# Side-chain swaps in a nanobody against a halobacterial sulfur transfer protein

The target is a small sulfur transfer protein from Halobacteria, involved in thiamine biosynthesis.

Target sequence: MRVTVDVKGETTHEIDLEELGTAGGSGGRSEPTYADLLGAVDLSPHEVSVLVDGRPVPEDQPVDSDEVTVLRLIKGGAA

The binder is a 118-residue nanobody, numbered sequentially along its chain rather than by an antibody scheme.

Starting sequence: QVQLVESGGGLVQAGGSLRLSCAASGSTSSIDWMGWYRQAPGKERELVAAIFPRVGVTYYADSVKGRFTISRDNAKNTVYLQMNSLKPEDTAVYYCAAWIRRTDVMYWGQGTQVTVSS

Backbone model:
């Protein structure tokens, strides 16, 4: 499944979940999470909030949407 | 648990302004996100504006950007929605919502009617 990740006010990414599952490296693995999706675009779950269908979602939830909005919570990055 | 009470809805002419309030009580220090949603008759409920209380970051739907402002008072228990340049299509029941990330629980207020006449 390809997921559109819209980093609000910045850029949009297209991410292939099958590549994330493969990159996870373990046979018989769990579905990729929103945290895994954020890692693919070099974002930390501590710096952003993930919205799906206008609702915030926990980052440890499996990805179940092909459109995701990401909002930055911190400007300039806290270490 | 969190309880939310909206106020400030009413009837207003197009071009007018209203300010909605959402008072939160209960375990309010655990709230990670608060938002205003609206639902017009026969339509799906939509997110209008949101605020992340700890950092003060805000979000607005494109349909209200530049006209609506979400804010929070210094006590951190009340969130406001200032609605300016109101249009008839803003007519809806407006709901306040709060989200707690740790439990993934969404709390809702009872809703307040906003009616914008031309």
């Amino acid at each position: 499944m390809r997921v559109t990740v819209d980093v609000k006010g910045e850029t949009t990414h297209e991410i292939d979940l099958e590549e994330l599952g493969t990159a996870g490296g373990s046979g018989g693995r769990s579905e990729p999470t929103y945290a895994d999706l954020l890692g693919a675009v070099d974002l930390s779950p501590h710096e952003v909030s993930v919205l799906v269908d206008g609702r915030p979602v926990p980052e440890d939830q499996p990805v179940d949407s092909d459109e995701v909005t990401v909002l930055r919570l911190i400007k300039g990055g806290a270490a | 648990q969190v309880q939310l009470v909206e106020s400030g809805g009413g009837l207003v002419q197009a071009g007018g302004s209203l300010r909605l309030s959402c008072a939160a009580s209960g375990s309010t220090s655990s709230i990670d996100w608060m938002g205003w949603y609206r639902q017009a008759p026969g339509k799906e409920r939509e997110l209008v504006a949101a605020i992340f209380p700890r950092v003060g970051v805000t979000y607005y739907a494109d349909s209200v950007k530049g006209r609506f402002t979400i804010s929070r008072d210094n006590a951190k228990n009340t969130v406001y929605l200032q609605m300016n340049s109101l249009k008839p299509e803003d007519t809806a029941v407006y709901y306040c919502a709060a989200w707690i990330r740790r439990t993934d629980v969404m709390y809702w207020g009872q809703g307040t009617q906003v009616t914008v006449s031309s």

The target's site combines strand residues S49 and L71 with neighbouring loops. Its nonpolar side chains include P56, L71 and L73, and its charged ones K8, R55 and E59. All structures and binding effects here are computed, not measured, and may be mistaken. Each variant is built on, and compared with, the current lead, initially the starting design.

## W to M at 33, D to N at 104

The predicted outcome for W to M at position 33 with D to N at position 104 is a wash. In CDR1, methionine rests on target P56 as tryptophan did. In CDR3, neutral asparagine stays against target P58 but gives up the salt bridge to R55. New contacts from binder M106 and W108 may compensate. Neither swap is kept.

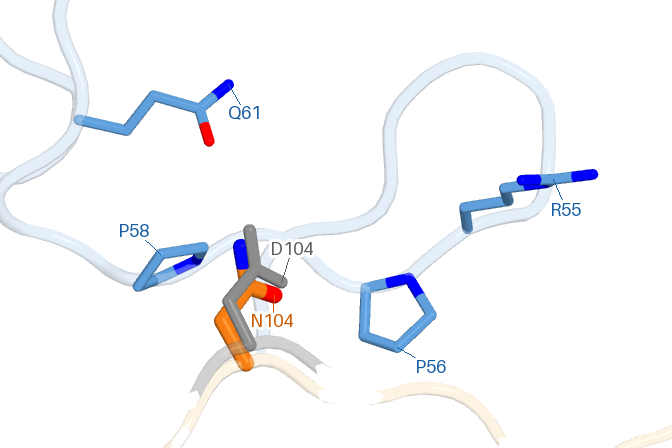
D to N at position 104 near target R55 and P58, with the old side chain gray, the new one orange and target residues blue. Dashes in these pictures mark polar contacts in a single prediction; some don't hold up in repeat predictions, and the text doesn't count them.

## W to M at 33, R to K at 101

Introducing W to M at position 33 and R to K at position 101 increases predicted affinity. Methionine again meets target P56, and lysine in CDR3 preserves the salt bridge to target E59. Binder D104 gains a hydrogen bond to target Q61, while an unfavorable approach between binder K65 and target K8 disappears. Both swaps enter the current lead.

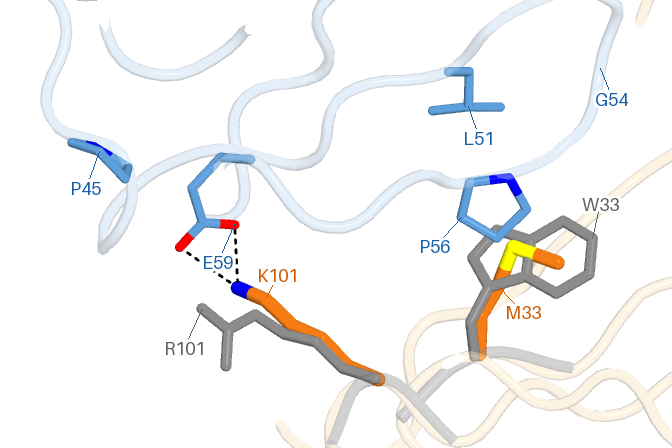
R to K at position 101 and W to M at position 33, with target P56 and E59.

## Y to E at 59, W to Y at 99

With Y to E at position 59 and W to Y at position 99, the complex is expected to form far less readily. Binder Y59, in CDR2, lay against target K8 and L71, and W99, in CDR3, covered target P56, V57 and P58. Both swaps reduce nonpolar surface, but the variant cannot be placed reliably, so its contacts are unknown.

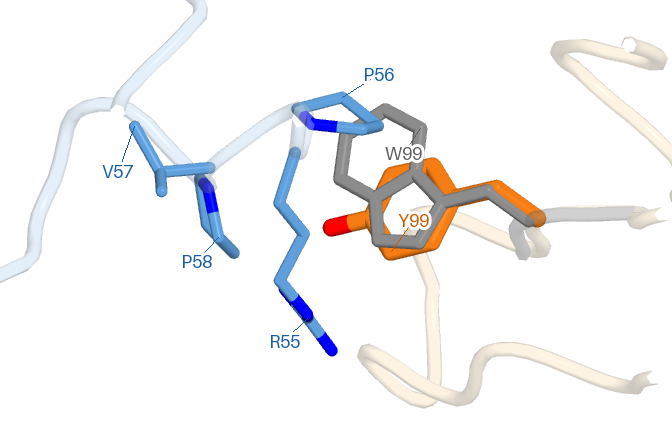
W to Y at position 99 beside target P56, V57 and P58, with the variant overlaid on the earlier pose.

## W to Y at 99, I to T at 100

The predicted effect of W to Y at position 99 with I to T at position 100 is detrimental. Tyrosine reaches target P56 but loses V57 and P58. Neither side chain at 100 contacts the target consistently. The smaller ring is the likelier cause, although threonine could alter the loop's shape.

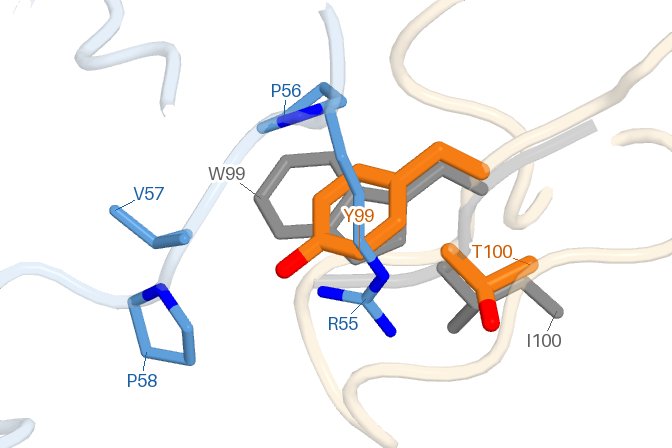
W to Y at position 99 and I to T at position 100, near target P56, V57 and P58.

## Y to F at 59, K to R at 101

Against the current lead, Y to F at position 59 with K to R at position 101 is a predicted loss. Phenylalanine retains target K8 and L71, and arginine still pairs with target E59. Binder D104 loses its hydrogen bond to target Q61, but the contacts otherwise explain little.

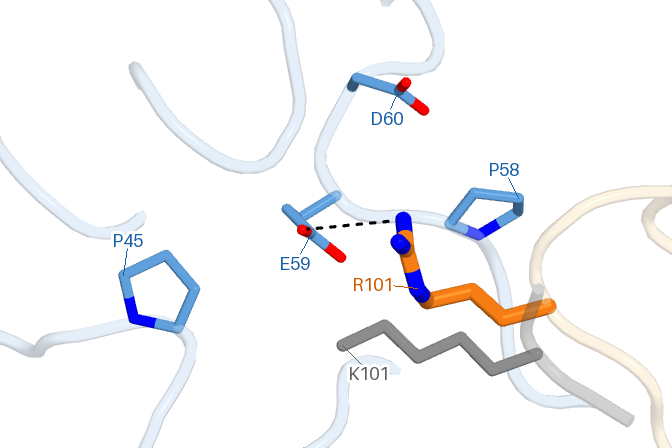
K to R at position 101, with target P45, P58 and E59.

## F to N at 52, Y to V at 59, D to L at 104

Introducing F to N at position 52, Y to V at position 59 and D to L at position 104 decreases predicted affinity. The binder repositions. In CDR2, F52 covered target S49, L71 and L73, whereas asparagine meets only L73, hydrogen bonding to its backbone. Valine retains target K8 and L71. Leucine keeps target P58 but forfeits aspartate's polar links to R55 and Q61. New contacts from binder D32 and M33 apparently fail to repay these losses.

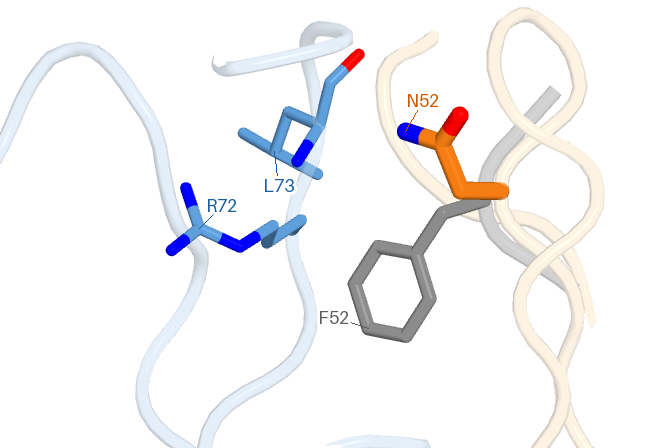
F to N at position 52 beside target R72 and L73, with the old binder overlaid on the new pose.

## V to S at 55, D to L at 104

If the binder takes V to S at position 55 and D to L at position 104, the complex is expected to form less readily. It again settles differently. Serine in CDR2 trades valine's nonpolar contact with target L73 for hydrogen bonds to the backbone of R72 and L73. Leucine again lacks the links to target R55 and Q61, and binder W99 slips off target V57 and P58. Added hydrogen bonds need not pay, since their partners must first shed water.

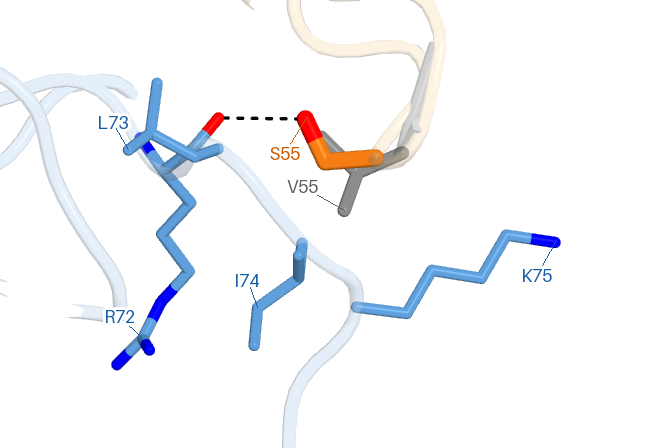
V to S at position 55 near target R72, L73 and I74, with the old binder overlaid on the new pose.

## F to L at 52, Y to W at 59, K to Q at 101

The expected effect of F to L at position 52, Y to W at position 59 and K to Q at position 101 is strongly detrimental. No dependable placement emerges. The swaps reshape the side chains that met target L71 and remove the charge paired with target E59, and any of them could be responsible.

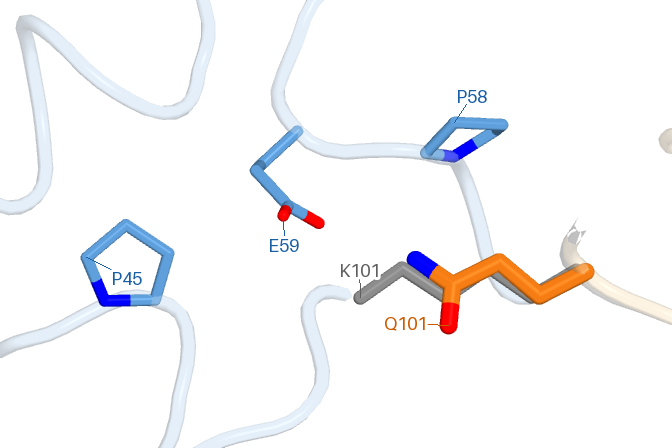
K to Q at position 101 near target P45 and E59, with the variant overlaid on the earlier pose.

## G to K at 56, K to E at 101

The predicted outcome for G to K at position 56 with K to E at position 101 is a large loss. Binder G56, in CDR2, grazed target K75, and K101 paired with target E59. Each swap could bring like charges together, though the variant's position is too uncertain to confirm this.

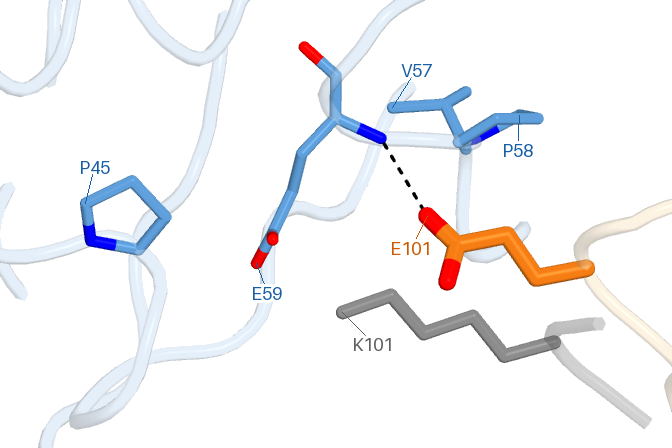
K to E at position 101, with target P58 and E59.

## D to S at 32, M to F at 33

Introducing D to S at position 32 and M to F at position 33 raises predicted affinity. Neither side chain at 32, in CDR1, has a lasting target contact. Phenylalanine takes over methionine's contact with target P56. Aromatic rings stack well on proline, but tryptophan was there originally, so ring size or the lost charge at 32 may also matter. Both swaps join the current lead.

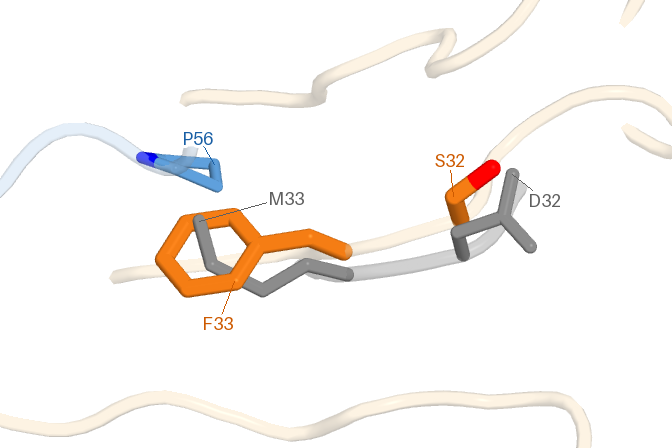
M to F at position 33 and D to S at position 32, with target P56.

## Y to E at 59, W to Y at 99, on the updated lead

With Y to E at position 59 and W to Y at position 99, this complex is expected to form far less readily. Once more there is no trustworthy placement. The revised CDR1 apparently cannot offset changing both the ring at target K8 and L71 and the ring over P56 to P58.

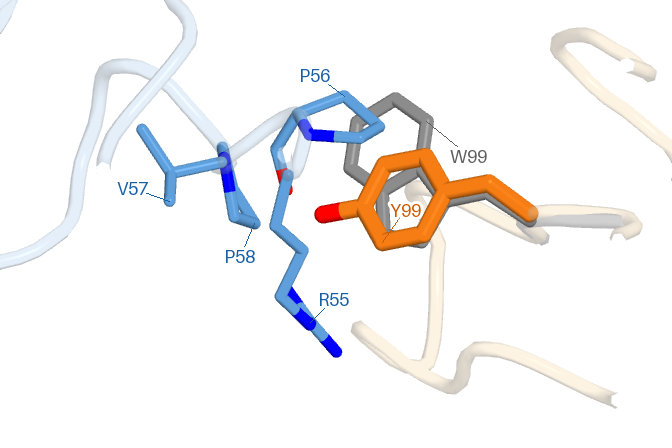
W to Y at position 99 beside target P56, V57 and P58, with the variant overlaid on the earlier pose.

## F to M at 33, F to Q at 52

The predicted effect of F to M at position 33 with F to Q at position 52 is strongly detrimental. Methionine keeps target P56. Glutamine hydrogen bonds to target S49 and touches L73 but leaves L71, and binder Y37 loses its close fit against target G54. A polar amide probably covers these leucines poorly, although undoing F33 may contribute.

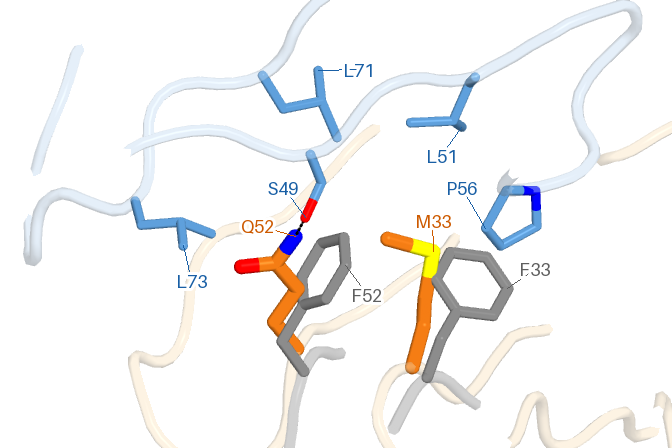
F to Q at position 52 and F to M at position 33, with target S49, P56, L71 and L73.

## F to V at 52, Y to E at 59, D to G at 104

The predicted outcome for F to V at position 52, Y to E at position 59 and D to G at position 104 is a gain. The binder adopts a new position. Valine retains target L71 and L73 but releases S49. Binder F33 now reaches target S49 and L51, perhaps using the vacated space, and S32 meets L73.

Glutamate leaves target L71, hydrogen bonds to T69 and forms a salt bridge with K8, which binder D62 relinquishes. Glycine abandons aspartate's contacts with target R55 and P58. The same glutamate fared badly alongside Y99, so its value seems to depend on context. All three swaps pass into the current lead, with no way to divide the credit.

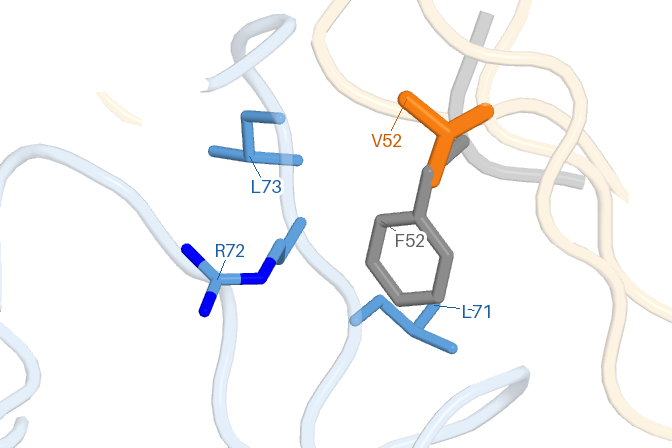
F to V at position 52 beside target L71 and L73, with the old binder overlaid on the new pose.

## F to N at 33, V to Y at 57

Introducing F to N at position 33 and V to Y at position 57 sharply decreases predicted affinity. F33 spanned target S49, L51, P56 and L71, while asparagine offers only a hydrogen bond to S49. In CDR2, tyrosine leaves valine's place against target K8 and L71 for R72, and binder E59 loses target T69. The nonpolar center is probably left poorly covered.

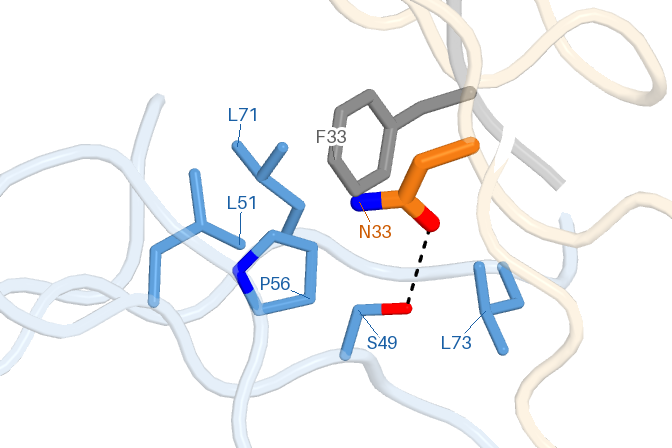
F to N at position 33, with target S49, L51, P56 and L71.

## F to G at 33, V to A at 55, V to S at 57

If the binder takes F to G at position 33, V to A at position 55 and V to S at position 57, the complex is expected to form far less readily. Glycine loses the ring's contacts. Alanine keeps target L73 and I74 but not K75. Serine keeps target L71 and hydrogen bonds to the R72 backbone, but loses K8. Binder W99 reaches toward target S49 and L51, apparently without replacing the missing bulk.

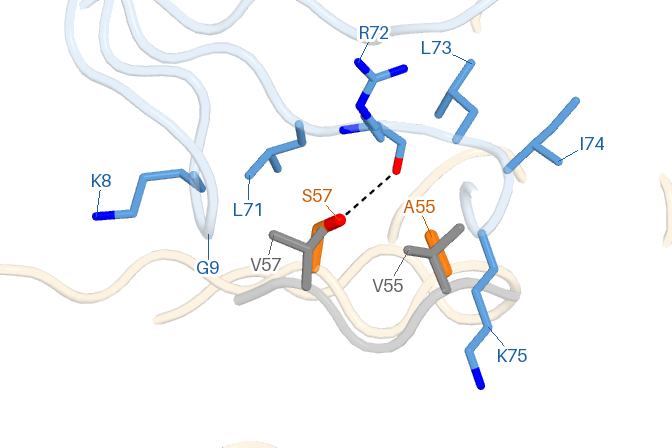
V to A at position 55 and V to S at position 57, with target K8, L71, R72, L73 and K75.

## S to D at 32, K to R at 101, R to L at 102

The expected effect of S to D at position 32, K to R at position 101 and R to L at position 102 is strongly detrimental. In the current lead, K101 lies along target V48 and L73, hydrogen bonds to the backbone of P45 and V48, and pairs with target E59. Arginine loses those polar links and rests against H46 and L73, suggesting that its broad tip fits poorly. Aspartate keeps target L73 but puts a charge beside it. Position 102, in CDR3, makes no consistent contact either way.

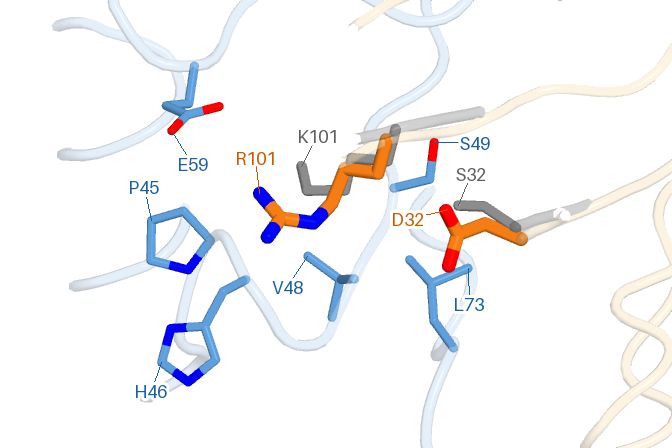
K to R at position 101 and S to D at position 32, with target P45, V48, E59 and L73.

## S to Y at 32, F to L at 33, K to R at 101

The predicted outcome for S to Y at position 32, F to L at position 33 and K to R at position 101 is a large loss. Tyrosine keeps target L73 and adds S49, but leucine retains only P56 from phenylalanine's patch. Arginine merely brushes target H46 and L73, again without lysine's polar links. Either deficit could explain the result.

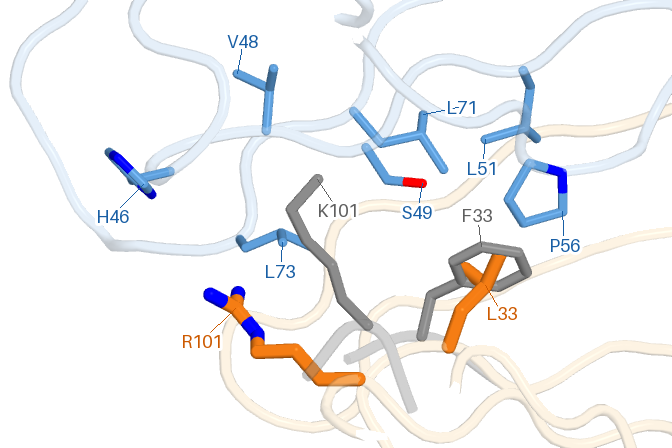
K to R at position 101 and F to L at position 33, with target H46, S49, P56 and L73.

## V to W at 57, T to W at 58

Introducing V to W at position 57 and T to W at position 58 greatly lowers predicted affinity. W57 touches target G9 in place of K8 and L71, and W58 loses threonine's marginal contact with K8. Binder E59 parts from target T69, as it did with Y57, suggesting that large rings disturb this part of CDR2.

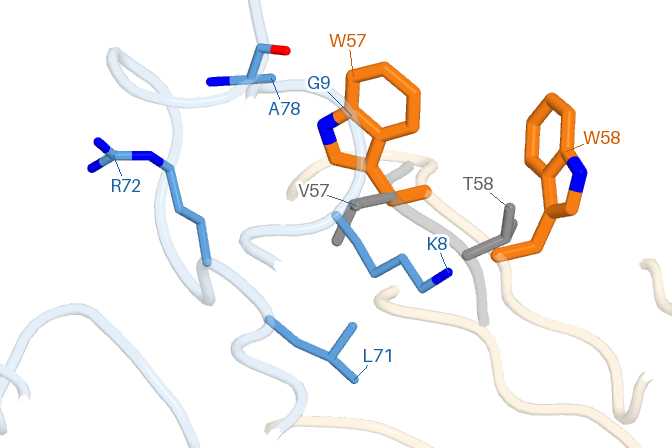
V to W at position 57 and T to W at position 58, with target K8, G9 and L71.

## What this target wants from a binder

The best design carries S32, F33, V52, E59, K101 and G104. It is predicted to bind far better than the starting nanobody, with a confidently modelled interface.

Final sequence: QVQLVESGGGLVQAGGSLRLSCAASGSTSSISFMGWYRQAPGKERELVAAIVPRVGVTEYADSVKGRFTISRDNAKNTVYLQMNSLKPEDTAVYYCAAWIKRTGVMYWGQGTQVTVSS

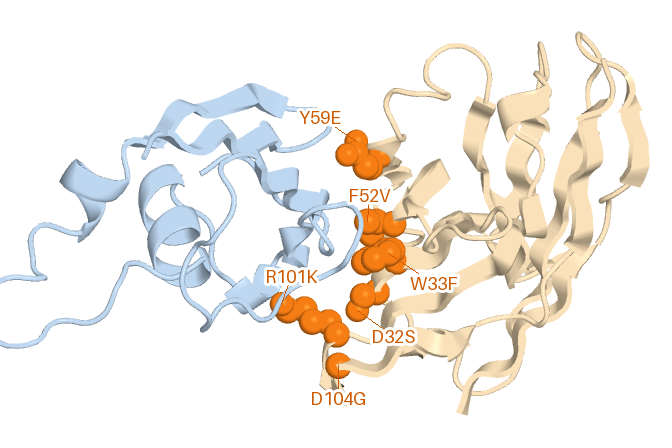
The final complex, with the target pale blue, the binder pale orange and side chains that differ from the start as orange spheres.

The predictions favor nonpolar cover for the site's center. Binder F33 spans target S49, L51, P56 and L71, while compact valines at 52, 55 and 57 line the stretch from L71 to K75. Binder W99 and M106 add to the cover on P56, and framework residues Y37, L47 and W108 hold target G54 and R55.

Around that center, they favor well-fitted charges: lysine at 101 for target E59 and the backbone of P45 and V48, and glutamate at 59 for target K8 and T69, though the latter is favored only in the company of V52 and G104. The original salt bridge to target R55 appears dispensable in that arrangement.

They disfavor small or polar side chains at 33, amides at 52, large rings at 57, tyrosine at 99 and replacements for lysine at 101, even arginine. Because every variant combines swaps, these preferences are inferences that may depend on the neighbouring residues.